The target is galactoside O-acetyltransferase from Chloroflexota, possibly a single domain of it.

Target sequence: MLHMDGLAAIESGVRLRFANHIRLGRGAYLDQGVYIHACPQGVEIGAGTLVMHGAVLHVYNFRDLPHAGIKIGRNSLIGEYTVIRGQGGVTLGDRVYTSPMTQLIAVNHNFDDPTRPFVEQGITAQGIVVEDDVWIGSSAIITDGVRVGQGAVVAAGAVVTKDVAPHTVVGGVPARLIRQIGES

Starting minibinder: MVYEIDSISEEEQSYILNGEKQSVSALVQVEEEDLEVYLALKENGEQLVIYKKDGKLYVQPYER

The two are predicted to dock like this:
């Protein structure tokens, strides 16, 4: 008989759509109220990663987008009520912490033509990449097309619209460089 | 108890025990380096683990 202690855990009240396209690493944890809609492109959650209460991981692939999906590395934390929309693909590395109420939204609507409703102008879905060892503060928003470099810190409440260099702190709306980590 | 099973189907969210289909509310693969392992979730909240050992598939209750 196989001893299964520490395999993975899914609390009651978790809702899974397209569960055959969800992969969990050993020791992964899905807290009560988590919602995952993997679509065929899938959701991968690495070993030891915790997905906390009420987080939403939704691939949202209604347009057959070629890079849709959500991948989260090992030993990461997805804080309470974090929302990840994976239309353009969202990849989080290892040891990435999102604080509560973080939003990673890998899609934009086009709206530059004032003569048509925005719903008729299509979308962009370039994706989001968050490299290893990143800490994203509470209520921060990462927008489509952004790469957050290894070891960066995104301050609480920031709206990140451009790439973040490794080992920097950014903050504000729109987010700007605050400082380099390791420098006074 | 541990039961040997005939097969699993991620697409149908089920496994075959003694030739009979056993539906579950979810069947989720857990990645292990050396093992093929799945968690199966029943509607009532009970969890089963399905694993491959010595070329055969087994199902047993899983308690965290």
């Amino acid at each position: 008989m196989l001893h299964m202690d520490g395999l993975a855990a899914i609390e009651s009240g978790v809702r899974l759509r397209f569960a055959n396209h969800i992969r969990l690493g050993r020791g992964a944890y899905l807290d009560q109220g988590v919602y995952i809609h993997a679509c065929p492109q899938g959701v991968e959650i690495g070993a030891g990663t915790l997905v906390m209460h009420g987080a939403v991981l939704h691939v949202y692939n209604f347009r057959d987008l070629p890079h849709a999906g959500i991948k989260i590395g090992r030993n990461s934390l997805i804080g309470e009520y974090t929302v990840i929309r994976g239309q353009g693909g969202v990849t989080l590395g290892d040891r990435v912490y999102t604080s509560p109420m973080t939003q990673l939204i890998a899609v934009n609507h086009n709206f530059d033509d004032p003569t048509r409703p925005f719903v008729e102008q299509g979308i962009t879905a370039q994706g989001i990449v968050v490299e290893d060892d990143v800490w994203i503060g509470s209520s921060a928003i990462i927008t489509d097309g952004v790469r957050v470099g290894q070891g960066a810190v995104v301050a609480a409440g920031a709206v990140v619209t451009k790439d973040v260099a490794p080992h920097t702190v950014v903050g504000g709306v729109p987010a700007r460089l605050i400082r380099q980590i390791g420098e006074s | 108890m541990v039961y040997e099973i005939d097969s699993i189907s991620e697409e149908e969210q089920s496994y075959i025990l003694n030739g009979e289909k056993q539906s579950v509310s979810a069947l989720v693969q857990v990645e292990e380096e050396d093992l093929e392992v799945y968690l199966a979730l029943k509607e009532n909240g009970e969890q089963l683990v399905i694993y491959k050992k010595d070329g055969k598939l087994y199902v047993q209750p899983y308690e965290r």

All structures and binding effects here are computed predictions, and none has been measured.

Is Q47→N + R64→E in the binder a favourable change? No, the prediction is unfavourable. Q47 hydrogen-bonds to the backbone of target I10, which the shorter asparagine hardly reaches. R64 rests on target A9, also bonds to the I10 backbone and forms a salt bridge with target E11. Glutamate keeps none of this, plausibly because it shares E11's charge. The starting design remains the baseline.

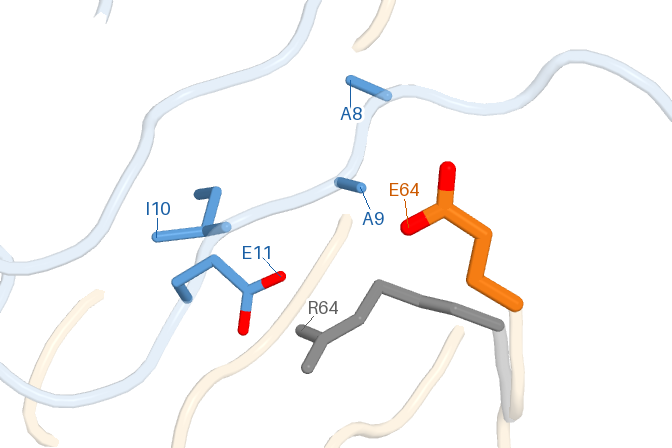
R64→E near target A8, A9, I10 and E11, with the old side chain in gray, the new one in orange and target residues in blue. Here and below, any dashes link polar atoms that lie close in one sampled model; the text counts only contacts that most of the models share.

If only variants that improve binding are worth keeping, does Q13→E + Q47→V qualify? It doesn't; predicted binding goes down. Binder position 13 only grazes target A19 and N20 with either side chain. Valine at 47, having no polar group to offer, loses the hydrogen bond to target I10. Both variants so far give up that bond, which hints at its value, though neither tests it alone.

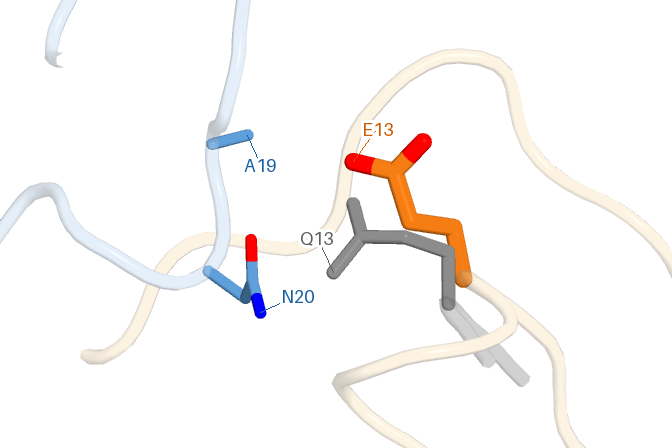
Q13→E beside target A19 and N20.

How would V2→S + Y62→F change engagement with the target? It is predicted to weaken, and the variant cannot be placed with confidence. In the baseline, binder V2 lies against target M1, while Y62 rests on target L7 and hydrogen-bonds to the backbone of L7 and A8. Phenylalanine keeps the ring but lacks the hydroxyl, and serine is less suited to a greasy contact. Either could be responsible.

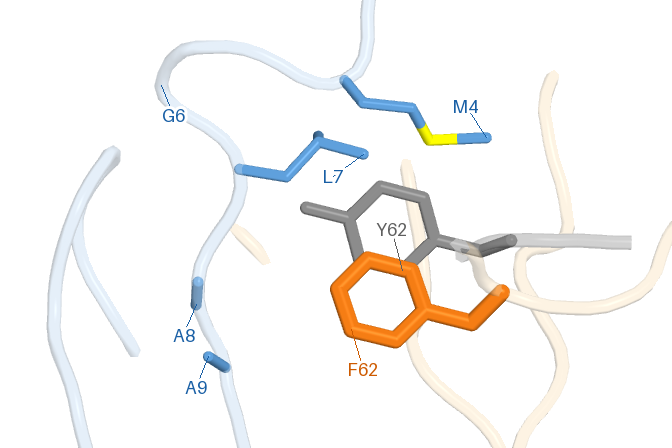
Y62→F among target M4, G6, L7, A8 and A9.

Is L41→Y + R64→K likely to make the binder stickier? No, it is predicted to be far less sticky, with no reliable bound arrangement. Binder L41 normally sits against target I10, where a tyrosine may be too bulky. Lysine keeps the charge that R64 presents to target E11, but offers fewer hydrogen-bond donors. This variant cannot separate the two effects.

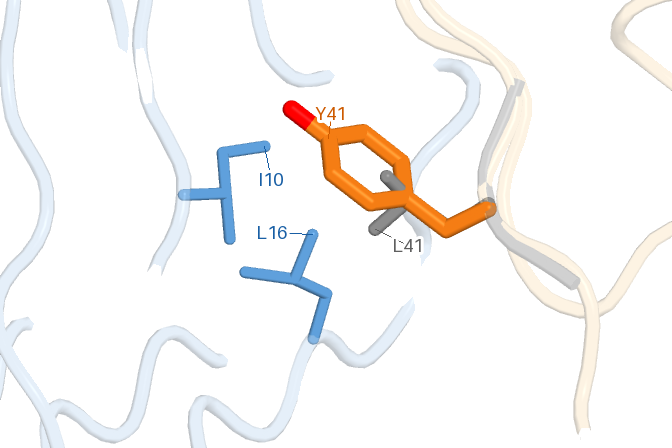
L41→Y near target I10 and L16, with the variant laid onto the earlier design's pose.

Is binding impaired by V28→Q + Q47→Y? Yes, severely in the prediction, which again yields no trustworthy complex. Binder V28 nestles against target I22 and L24, so glutamine would bring a polar amide to a hydrophobic patch. Tyrosine at 47 replaces the flexible amide that bonds to target I10 with a large, rigid ring.

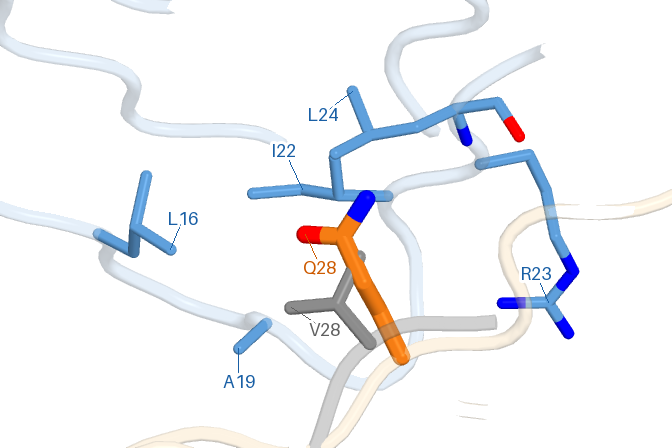
V28→Q near target L16, A19, I22, R23 and L24, with the variant overlaid on the earlier design's pose.

Would L35→D + Y62→E be favourable for binding? No, it is modelled as unfavourable. Binder L35 merely brushes target L2, and aspartate makes no lasting contact. The larger visible loss is at 62, where glutamate only skims target A8, giving up the tyrosine's packing on L7 and its backbone hydrogen bonds. A carboxylate can replace neither a ring nor a hydrogen-bond donor.

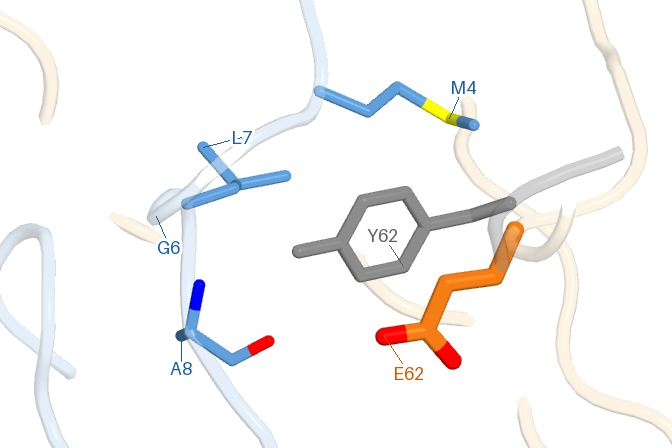
Y62→E alongside target M4, G6, L7 and A8.

Does E32→D + V37→F earn a place by improving binding? It does; predicted binding goes up. Binder V37 touches target M4 and L7, and phenylalanine extends that contact to L2, plausibly covering the hydrophobic patch more fully. D32 gives up the glutamate's contact with target L7 but retains the salt bridge to target R26, and neighbouring binder E31 gains a backbone hydrogen bond with R26. Binder Q60 trades its bond to the L2 backbone for packing on M4. The credit belongs to the pair, and both are carried into the new baseline.

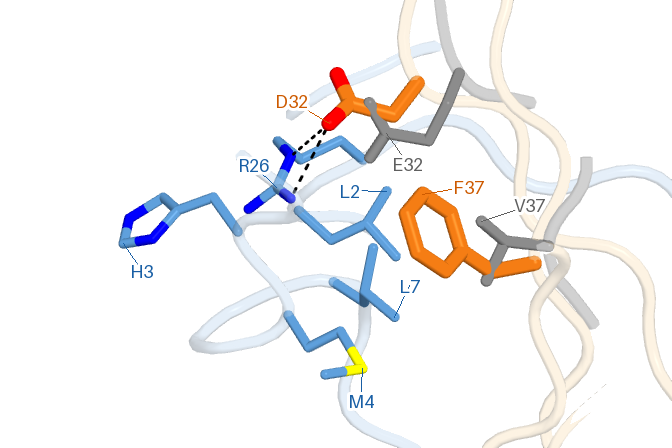
V37→F and E32→D with target L2, H3, M4, L7 and R26.

What would E31→M + Q60→Y do to engagement? The model has it weakening. Binder position 31 pairs with target L24 and R26 through its backbone, which methionine does equally well, and Y60 lies against target M4 as the glutamine did. Elsewhere, binder K53 loses touch with target L2 while L39 gains L7. These contacts do not readily explain the decline.

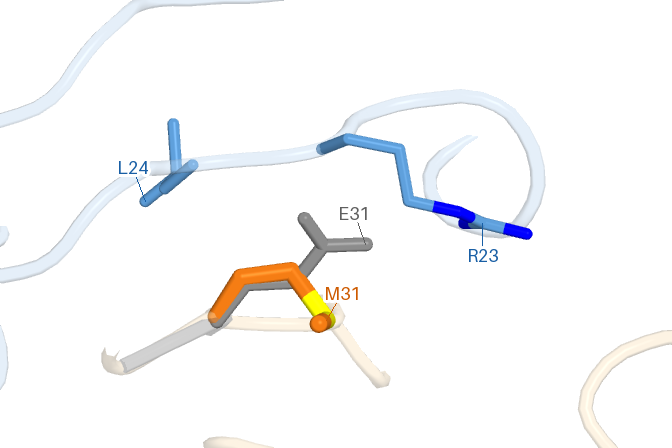
E31→M next to target R23 and L24.

Should we expect V30→F + Q47→F to make the binder stickier? No, it is predicted to be much less sticky, and its position on the target becomes uncertain. Binder V30 fits among target L7, A8 and L24, where a ring may crowd the paired strands. F47 has no side-chain group for the hydrogen bond to target I10. Every replacement tried at 47 has now fared worse, though always alongside another substitution.

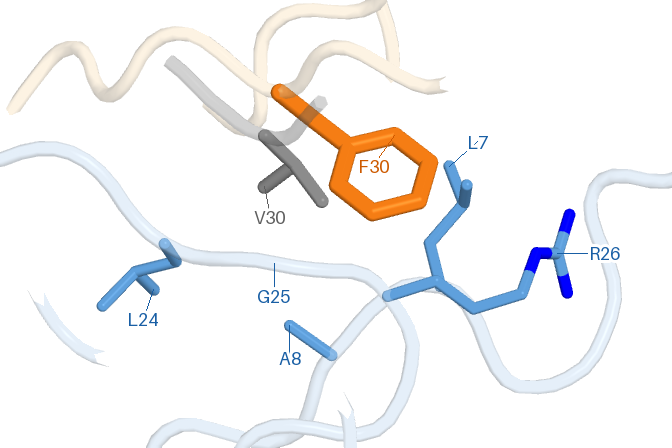
V30→F near target L7, A8, L24, G25 and R26, with the variant superimposed on the earlier design's pose.

Does F37→M + L41→I impair binding or enhance it? It is predicted to impair it badly. Of the three target residues the phenylalanine covers, methionine keeps only L7, losing L2 and M4. Binder K53 and Q60 also lose their hold on that patch. Isoleucine at 41 still meets target I10, so the visible damage centres on 37, suggesting that hydrophobicity without the ring's breadth is insufficient.

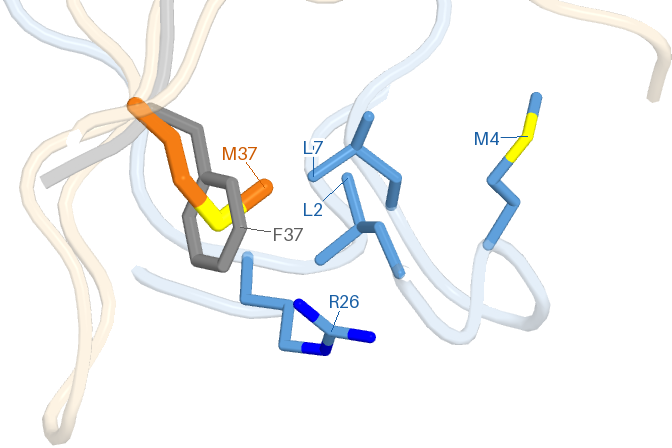
F37→M with target L2, M4, L7 and R26.

Is E10→N + R64→K a change for the better? Yes, the prediction is favourable. Binder position 10 exchanges a salt bridge with target R23 for packing on target N20 and a hydrogen bond to its backbone, which an amide can donate. K64 lies along target A9, I10 and E11, without the arginine's salt bridge. Binder Q13 also settles onto target A19 and N20, and V28 onto I10. A closer overall fit may outweigh the lost charge pairs, and both substitutions join the baseline. Since K64 is acceptable here, Y41 becomes the likelier culprit in the earlier L41→Y + R64→K variant.

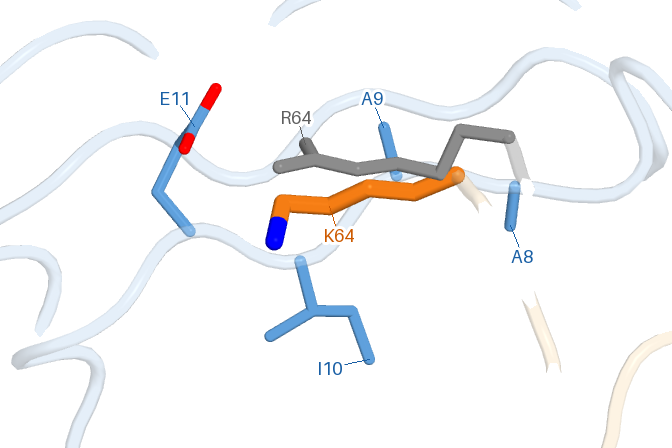
R64→K beside target A8, A9, I10 and E11.

With better binding as the requirement, does Q29→K + E63→K qualify? It doesn't; computed binding falls. Binder Q29 hydrogen-bonds to target R23. Lysine preserves the backbone pairing with target L24 but replaces that bond with a positive charge close to the arginine, which probably repels it. Position 63 has no stable target contact either way, although neighbouring K64 gains a salt bridge to target E11 and loses packing on I10 and E11.

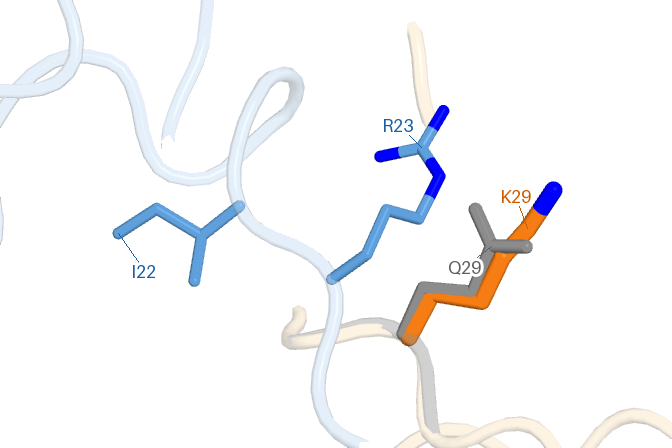
Q29→K next to target I22 and R23.

How would engagement respond to L35→K + E63→K? It is predicted to weaken greatly. K35 loses the leucine's faint contact with target L2, and K63 only grazes target M1. Further away, binder Q13 lets go of target A19 and N20, and K64 of I10. The direct changes seem too small for such a drop, so an indirect effect on the binder's shape or seating is possible.

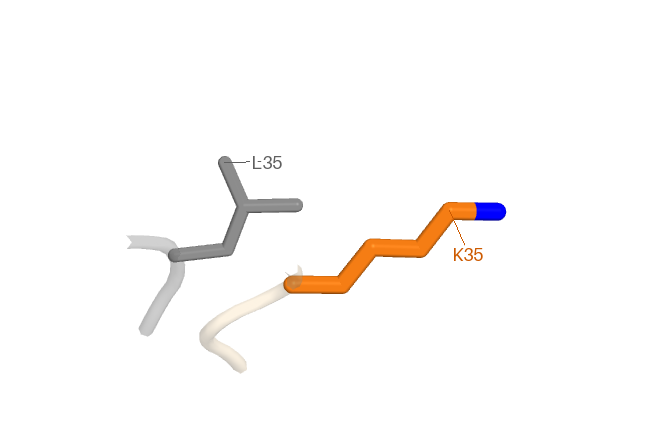
L35→K, with the old binder laid onto the new pose and no target residue close enough to draw.

Is Q29→K + K52→R likely to give a stickier binder? No, a less sticky one is expected. K29 again puts like charge beside target R23 in place of a hydrogen bond. Binder K52 just reaches target L2, and arginine makes no consistent contact. Two declines sharing K29 support the repulsion argument, without excluding a cost from its partners.

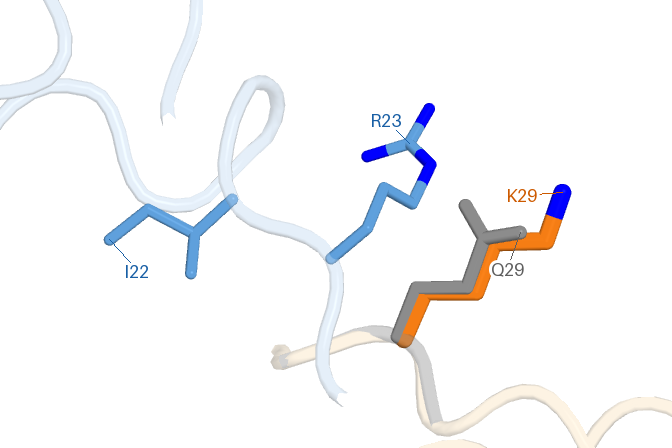
Q29→K with target I22 and R23.

Is binding impaired by Y3→L + K52→R? Yes, according to the prediction. Binder position 3 has no sustained target contact before or after, and 52 loses only its marginal touch on target L2. The contacts leave this result unexplained, and it cautions against blaming the previous decline entirely on K29.

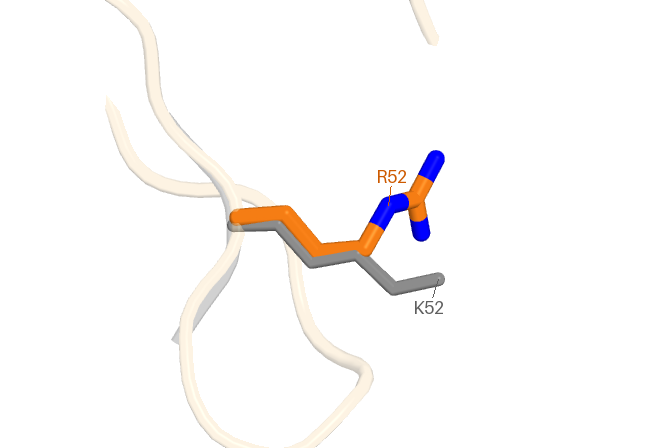
K52→R, with no target residue near enough to draw.

Is L27→I + F37→V favourable? No, it is computed to be unfavourable. Binder position 27 skims target A19 and N20 with either residue. Returning 37 to valine keeps target L7 but loses L2 and M4, and binder Q60 leaves M4 for its old bond to the L2 backbone. Valine and methionine thus shed the same contacts, strengthening the inference that the ring matters.

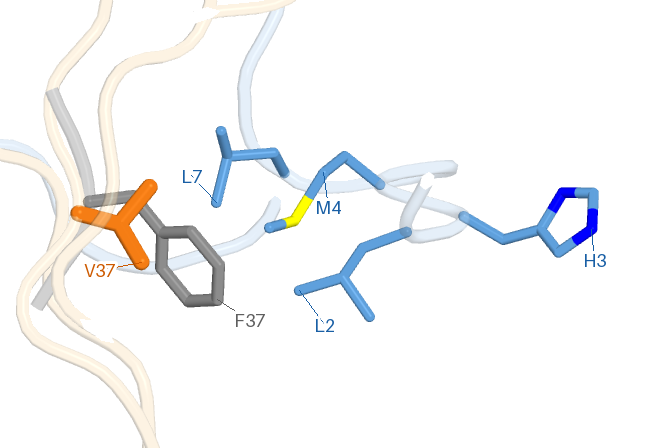
F37→V near target L2, H3, M4 and L7.

Does E11→Y + Q60→W in the binder qualify as an improvement? It doesn't; predicted binding drops sharply, and no dependable complex emerges. The binder's E11 only brushes target N20 in the baseline, while Q60 rests on target M4. Tryptophan may be too large there, and tyrosine at 60 also appeared in a weaker variant, but Y11 could equally be at fault.

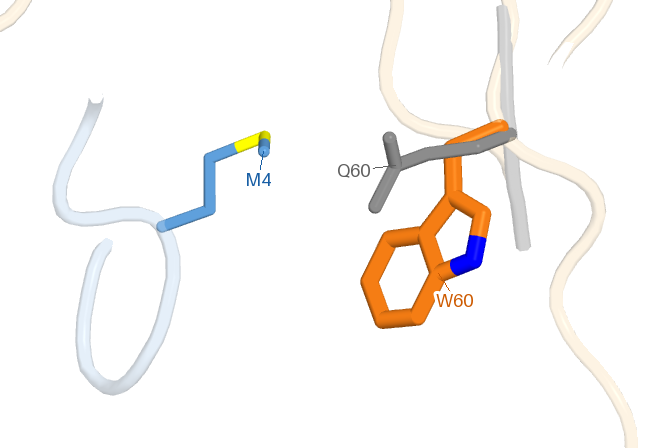
Q60→W beside target M4, with the variant laid onto the earlier design's pose.

The best design overall carries E10→N + E32→D + V37→F + R64→K. It is predicted to bind far better than the start, with a confidently modelled interface.

Final sequence: MVYEIDSISNEEQSYILNGEKQSVSALVQVEDEDLEFYLALKENGEQLVIYKKDGKLYVQPYEK

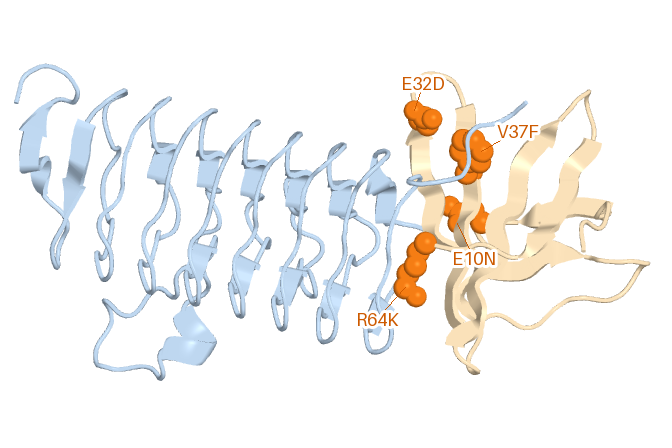
The final complex, with the target in pale blue, the binder in pale orange and side chains that differ from the start as orange spheres.

So what does this target want from a binder? The predictions favour a strand whose backbone, at binder positions 29 and 31, pairs with target L24 and R26. Along it belong compact hydrophobic residues at 28 and 30, a neutral hydrogen-bonding glutamine at 29 for target R23, and an acid at 32 for R26. The hydrophobic patch of target L2, M4 and L7 is best served by phenylalanine at 37, supported by binder V49, Y51 and Q60, with L39 and L41 covering target A8 and I10.

The target's loop backbone favours polar partners: binder Y62 for L7 and A8, Q47 for I10, and N10 for N20, with Q13 packed nearby. Lysine at 64 fits along target A9 to E11. The predictions argue against positive charge beside target R23, acids at binder 62 or 64, smaller or more flexible residues at 37, and aromatic rings at 30, 41, 47 or 60. Positions with little target contact are not necessarily free to change. Because every substitution was tested in a pair, each of these preferences remains an inference.